User: The target is a methyltransferase from Betaproteobacteria.

Target sequence: MTWIKDPEFVRAYTKGMDSGHKMGRPKGSQKDIHIEWRVHMILWAAQHAMQLEGDFVECGVNTGILSLAVCDYLNFEKLADRKFWLFDTFRGIPEDQMAASERAHAIGANETSYEECYELAVRNFAPYPNAKLVRGKVPESFANVDIQRVAYLSIDMNIAKPEVDAMEFFWDKLVKGAPVVFDDYGWAHSGEQHDALNAFARSRGVKIATLPTGQGLLIKP

Starting nanobody sequence: DVQLVESGGGLVQPGGSLRLSCAASGRTISTYAVGWFRQAPGKAREFVVAIDLFGETYDAVSLEGRFTISRDNAKNTVYLQINSLRPEDTAVYYCASHSLGIADYYSDEEFYDYWGQGTLVTVSS

Modelled complex:
């Protein structure tokens, strides 16, 4: 596969992998993050969105694993007419948003993979003045921003409730042809997210494609 | 109902070569990523190499390319070719099937759903 060794891809991917994500996955170890395919899909969607009008949005950011790769790949700091809105608690998955069936896995993920990272994220995105960190739970944090049109939406909040809330808020803001990528859509432990997002998609007359990565892909009609 | 059975282990001389096989049943192995891991006595199990559904391979850097994975879809079988064998290669070798067709987190055993029983490779000193 030629794209995986493309210098522009490797540079962008490395930016995300070097973001300082985190203690259960030491760099260079067997537990390290190897998500080249997931980042490939994110960068494809982000590059496609360059053909569209609107801002970029990511819900579920952490240290910027995906969004820093996008910023590097697109030279986002030079896109003066666009903002990249980055929504996260920056302290893990909110327990009060977990369904009962989600709690064991989500609490485990908070203990092993998701730690307080707001100050690190601020440093990581400092080169990108048009990247806007928005701290807080989705959807409450949407009240503090003025987003009119969305060309690109990445959803990676690991539990069903905030993911559906984000889709309800952004549906009418997504421009025609805008890609939406759901990071956990097809994983076995993500059944609540999968079912809830499918119900949302069905209510809007669309289907979400399951990708080999376990990501879901939706194109706004 | 997925079963993986390794074979081909045995006693070999340093500098020799060996080919291990992993026969799969209950799953069409060509649609999933497959990895080889090994465990030396008293050591943690370590990643060796993986192959995804597209035939792309992912190697442990420390093994210097001496380990080659391949797949025969008609036989639903994955192979590990081990060249230039060294005494430190003595280990039980395990075949494992990834939960996905692509090899996300390919070196992390938590992402592998099904494991074989292992086959012992002994490199004489």
């Amino acid at each position: 596969m030629t794209w995986i060794k493309d210098p522009e891809f490797v540079r962008a991917y490395t930016k995300g992998m070097d973001s300082g994500h985190k203690m259960g996955r030491p760099k260079g170890s067997q537990k390290d993050i190897h998500i080249e395919w997931r980042v490939h899909m994110i960068l494809w969607a982000a590059q496609h969105a360059m053909q569209l009008e609107g801002d970029f949005v990511e819900c579920g950011v952490n240290t910027g694993i995906l969004s820093l790769a996008v910023c590097d790949y697109l030279n986002f700091e030079k896109l003066a007419d666009r903002k990249f809105w980055l929504f996260d608690t920056f302290r893990g998955i909110p327990e009060d948003q977990m369904a009962a069936s989600e709690r064991a896995h989500a609490i485990g993920a908070n203990e092993t993979s998701y730690e307080e990272c707001y100050e690190l994220a601020v440093r990581n995105f400092a080169p990108y003045p048009n990247a806007k960190l928005v701290r807080g739970k989705v959807p409450e944090s949407f009240a503090n921003v003025d987003i009119q049109r969305v060309a690109y939406l990445s959803i990676d909040m690991n539990i069903a409730k905030p993911e559906v809330d984000a889709m309800e808020f952004f549906w009418d803001k997504l421009v025609k042809g805008a890609p939406v990528v759901f990071d956990d859509y097809g994983w076995a432990h993500s059944g609540e997210q999968h079912d809830a997002l499918n119900a949302f998609a069905r209510s809007r007359g669309v289907k979400i494609a399951t990708l080999p990565t376990g990501q879901g892909l939706l194109i706004k009609p | 109902d997925v079963q993986l059975v390794e074979s081909g282990g045995g006693l070999v001389q340093p500098g020799g070569s060996l080919r291990l096989s992993c026969a799969a049943s209950g799953r069409t192995i060509s649609t999933y990523a497959v990895g080889w891991f090994r465990q030396a006595p008293g050591k943690a199990r370590e990643f060796v190499v993986a192959i995804d559904l597209f035939g792309e391979t992912y190697d442990a850097v420390s093994l210097e390319g001496r380990f080659t994975i391949s797949r025969d879809n008609a036989k639903n079988t994955v192979y590990l070719q081990i060249n230039s064998l060294r005494p430190e290669d003595t280990a039980v070798y395990y075949c494992a099937s990834h939960s996905l067709g692509i090899a996300d987190y390919y070196s992390d055993e938590e992402f592998y759903d099904y494991w074989g029983q292992g086959t012992l490779v002994t490199v004489s000193s």

All structures here are computer models, and every effect on binding is predicted from them rather than measured.

What happens with Ser107 to Asn and Asp108 to Tyr, in the binder's CDR3 loop?

Model: The calculation disfavors this candidate. Asp108 forms salt bridges with target Arg25 and Lys31, whereas the uncharged Tyr only grazes Lys31. Asn107 adds a hydrogen bond to the backbone of target Asp32, but the binder's framework loses contacts with target Gln30. The missing charge is a plausible cause, though neither substitution is tested alone.

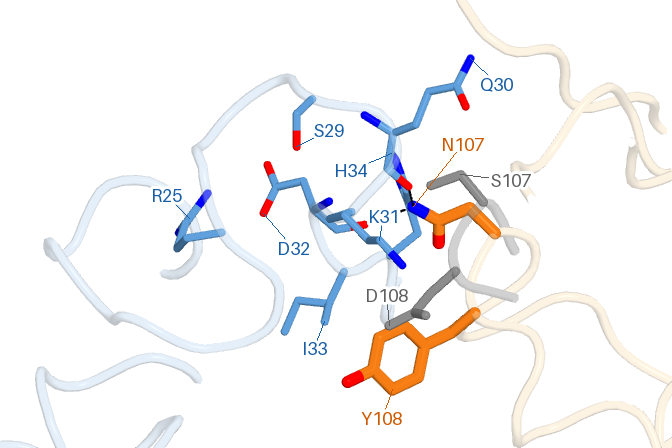
Ser107 to Asn and Asp108 to Tyr near target Arg25, Gln30 and Lys31, with old side chains gray, new ones orange and target residues blue. Each close-up shows one of several predicted models, with close polar atoms joined by dashes; only those that persist from model to model count as bonds in the text.

User: What about Tyr106 to Leu with Ser107 to Leu?

Model: This pair is strongly disfavored. In the parent sequence, Tyr106 lies against target His34 and hydrogen-bonds to it, while Ser107 bonds to the backbone of target Gln30. Leucine side chains cannot form such bonds, which may explain why the candidate has no reliable modelled placement.

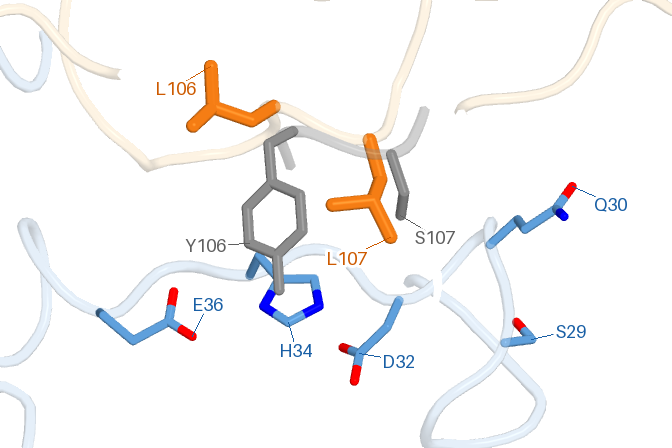
Tyr106 to Leu and Ser107 to Leu beside target Gln30, His34 and Glu36.

User: And Tyr105 to Ser with Asp108 to Thr?

Model: The calculation heavily disfavors it, leaving the new contacts uncertain. Ser lacks the ring that rests on target Arg25, Ile33 and Ile35, and Thr lacks the charge that pairs with target Arg25 and Lys31. Either loss could matter.

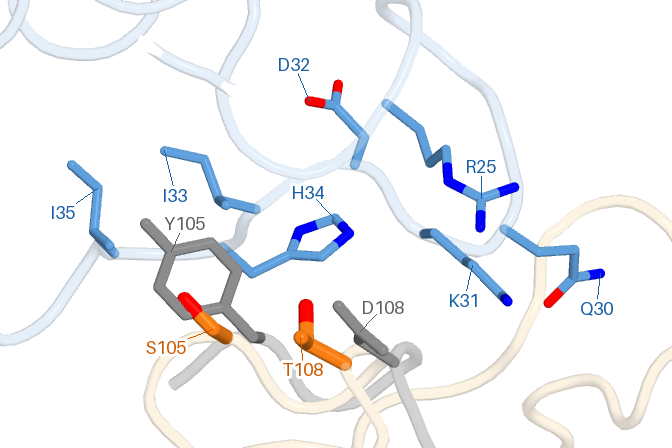
Tyr105 to Ser and Asp108 to Thr near target Arg25, Lys31, Ile33 and Ile35.

User: How does Ile102 to Phe fare alongside Ser107 to Gly?

Model: It is neither favored nor disfavored, so the parent sequence stays. In CDR3, Phe102 keeps isoleucine's contacts with target Trp37 and Thr213 and also reaches Pro212. Gly107 largely lets go of target Gln30, and binder Asp108 loses its salt bridge to target Lys31. The gains and losses may cancel.

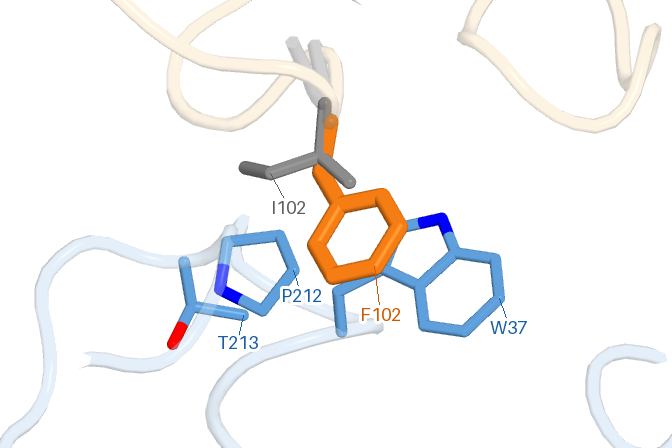
Ile102 to Phe beside target Trp37, Pro212 and Thr213.

User: What comes of Ala103 to Leu and Asp104 to Gly?

Model: They are strongly disfavored, with no dependable bound arrangement. Ala103 only brushes target His34, but Asp104 sits against target Ile35 and forms a salt bridge with Arg38. Glycine removes that charge and may loosen CDR3, while the larger leucine might crowd it.

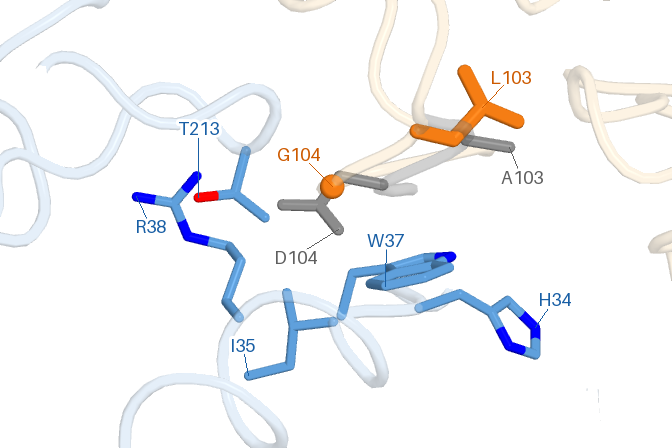
Ala103 to Leu and Asp104 to Gly near target His34, Ile35 and Arg38.

User: Suppose Ser107 to Asn is paired with Glu110 to Asp?

Model: The calculation is essentially indifferent, and the parent sequence stands. Asp110, though shorter, retains the salt bridge to target Lys31. Asn107 again bonds to the backbone of target Gln30 and Asp32, and framework contacts with Gln30 again drop away. Since Asn is tolerated here, Asp108 to Tyr looks the likelier problem in the first candidate.

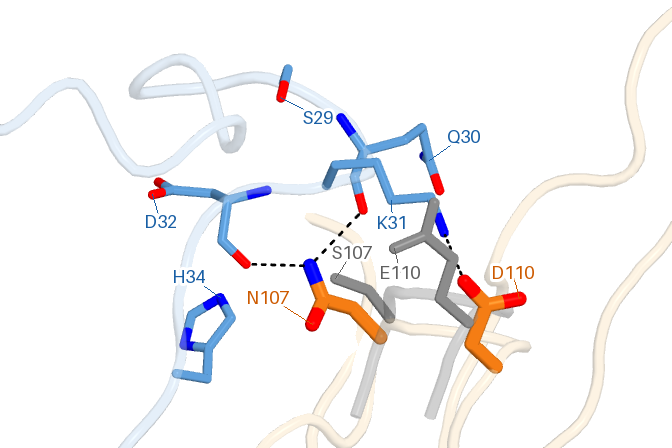
Ser107 to Asn and Glu110 to Asp beside target Gln30, Lys31 and Asp32.

User: What about Ile102 to Phe with Asp104 to Ile?

Model: This candidate is disfavored by a wide margin and cannot be placed reliably. Phe102 is tolerated in an earlier pairing, so suspicion falls on Ile104, which offers a hydrophobic side chain where target Arg38 had an acidic partner.

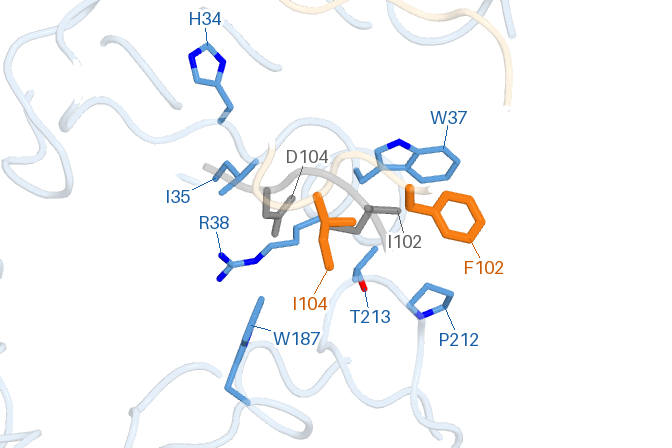
Ile102 to Phe and Asp104 to Ile near target Trp37, Arg38 and Thr213.

User: And Tyr58 to Leu, in CDR2, with Tyr106 to Phe?

Model: The calculation strongly disfavors them and yields no trustworthy interface. Phe106 keeps the ring but lacks the hydroxyl for bonding to target His34, suggesting that polar group matters. Tyr58 only skims target Met1, Ile4 and Trp37, but it could support the binder's own structure, so the cause remains open.

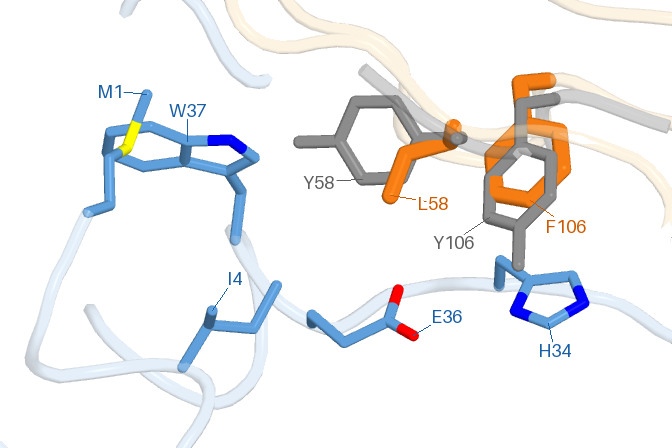
Tyr58 to Leu and Tyr106 to Phe near target Met1, Ile4, His34 and Trp37.

User: How about Asp104 to Glu with Tyr105 to Gly?

Model: It comes out about level with the parent sequence and is not kept. Glu104 preserves the salt bridge to target Arg38, consistent with charge mattering more than length. Gly105 gives up the ring's packing but keeps the main-chain hydrogen bond to target His34. The ring thus seems dispensable here, which points toward position 108 in the earlier Ser105 and Thr108 candidate.

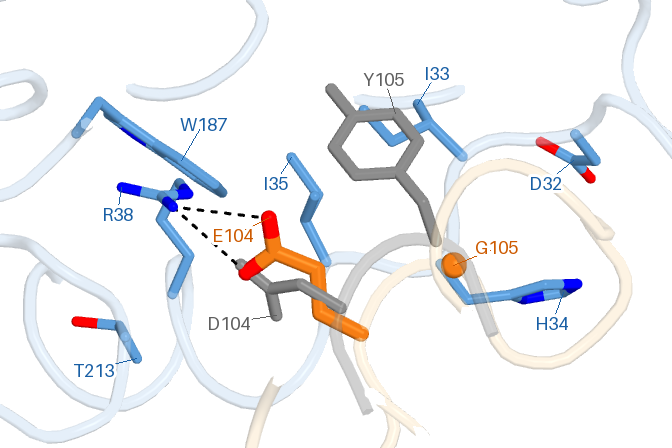
Asp104 to Glu and Tyr105 to Gly beside target His34, Ile35 and Arg38.

User: What happens with Ser99 to Leu and Ile102 to Thr?

Model: The calculation strongly favors this candidate, which becomes the parent sequence. Thr102 keeps the contacts with target Trp37 and Thr213 and adds Pro212. In CDR2, binder Asp52 gains a hydrogen bond to target Trp37, and binder Glu56 meets target Ile4. Leu99, like the serine before it, hardly reaches target Trp187. The smaller threonine may let the loops settle closer, or leucine may shape CDR3, but their contributions cannot be separated.

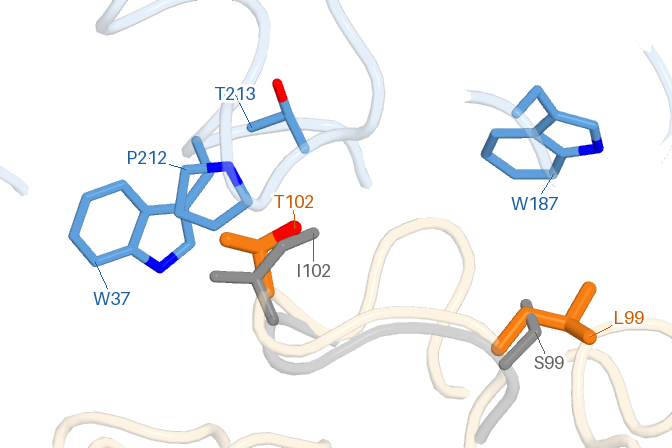
Ser99 to Leu and Ile102 to Thr near target Trp37, Trp187, Pro212 and Thr213.

User: From there, what about Thr102 to Phe and Ala103 to Tyr?

Model: The pair is heavily disfavored, and its position on the target is uncertain. Adjacent aromatic rings may overcrowd the loop where Thr102 meets target Trp37, Pro212 and Thr213. Phe102 is tolerated in one earlier setting, so Tyr103 or the combination may be responsible.

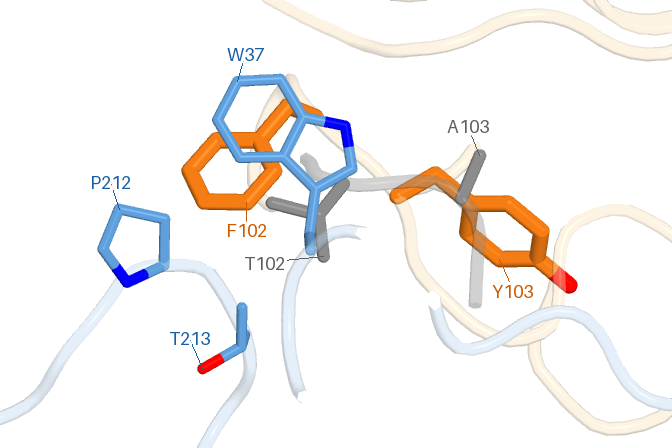
Thr102 to Phe and Ala103 to Tyr beside target Trp37, Pro212 and Thr213.

User: And Leu100 to Pro with Thr102 to Ser?

Model: The calculation strongly disfavors it. Pro100 retains leucine's contacts with target Trp187 and Thr213 and adds Pro212 and Gly214. Ser102 trades packing against target Pro212 for a main-chain hydrogen bond, and binder Glu56 leaves target Ile4. With contacts gained overall, the interface does not readily explain the result, though proline might strain CDR3.

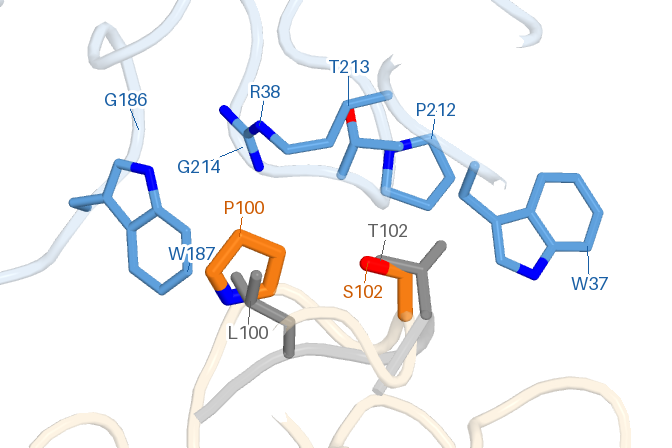
Leu100 to Pro and Thr102 to Ser near target Trp187, Pro212, Thr213 and Gly214.

User: How do Phe54 to Leu and Ser107 to Thr fare?

Model: They are favored, and both enter the parent sequence. In CDR2, Leu54 covers target Met1 and Trp37 as Phe does. Thr107 keeps the hydrogen bond to the backbone of target Gln30 and also touches His34, plausibly through its extra methyl group. Binder Leu53 now rests on target Trp37, and binder Tyr106 gains a hydrogen bond to target Glu36. Either substitution could underlie the closer modelled fit.

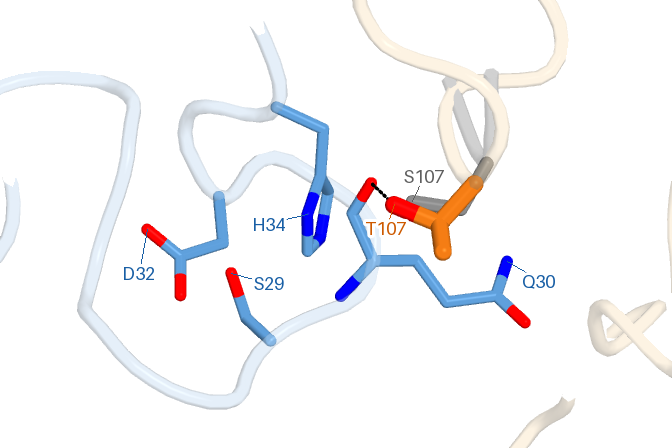
Ser107 to Thr beside target Ser29, Gln30, Asp32 and His34.

User: What about Leu54 to Phe with Thr102 to Asp?

Model: This candidate is strongly disfavored and has no reliable bound structure. Phe54 is compatible with earlier interfaces, so Asp102 is the likelier cause. Burying a charge against target Trp37 and Pro212 would probably be costly.

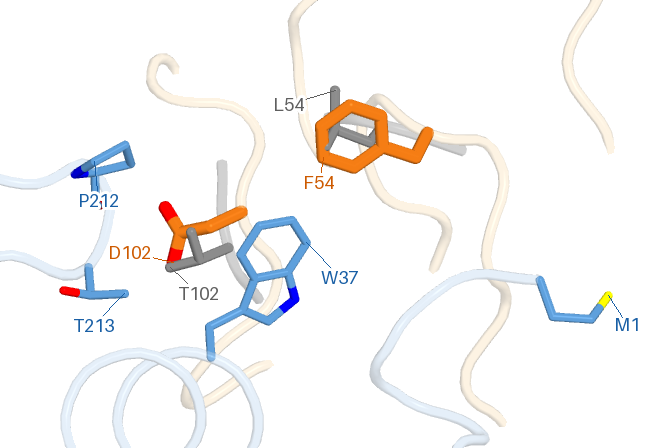
Leu54 to Phe and Thr102 to Asp near target Met1, Trp37, Pro212 and Thr213.

User: Which design comes out best overall?

Model: The one carrying Phe54 to Leu, Ser99 to Leu, Ile102 to Thr and Ser107 to Thr. The calculation strongly favors it over the start and models its interface with confidence.

Final sequence: DVQLVESGGGLVQPGGSLRLSCAASGRTISTYAVGWFRQAPGKAREFVVAIDLLGETYDAVSLEGRFTISRDNAKNTVYLQINSLRPEDTAVYYCASHLLGTADYYTDEEFYDYWGQGTLVTVSS

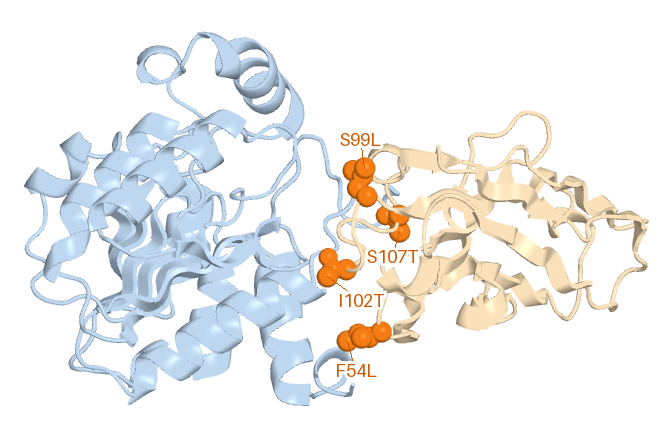
The whole final complex, with the target pale blue, the binder pale orange and side chains that differ from the start as orange spheres.

User: What does this target want from a binder?

Model: The predictions favor acidic CDR3 side chains facing the target's basic residues: Asp or Glu at 104 for Arg38, Asp at 108 for Arg25 and Lys31, and Glu or Asp at 110 for Lys31. They also favor Tyr106 bonding to target His34 and Glu36, and a small polar residue such as Thr107 against target Gln30. At binder position 105, the main-chain bond appears more important than the ring.

On the more hydrophobic surface, the preferred design sets Leu53, Leu54 and a compact, uncharged Thr102 against target Trp37. Binder Leu100 and Phe111 cover target Trp187, with binder Leu99 nearby.

The predictions disfavor candidates that remove the charge at binder position 104 or 108, drop the hydroxyl at 106, add bulk at 103, or introduce Pro100 or Asp102. Because the substitutions come in pairs, each single-position preference remains an inference.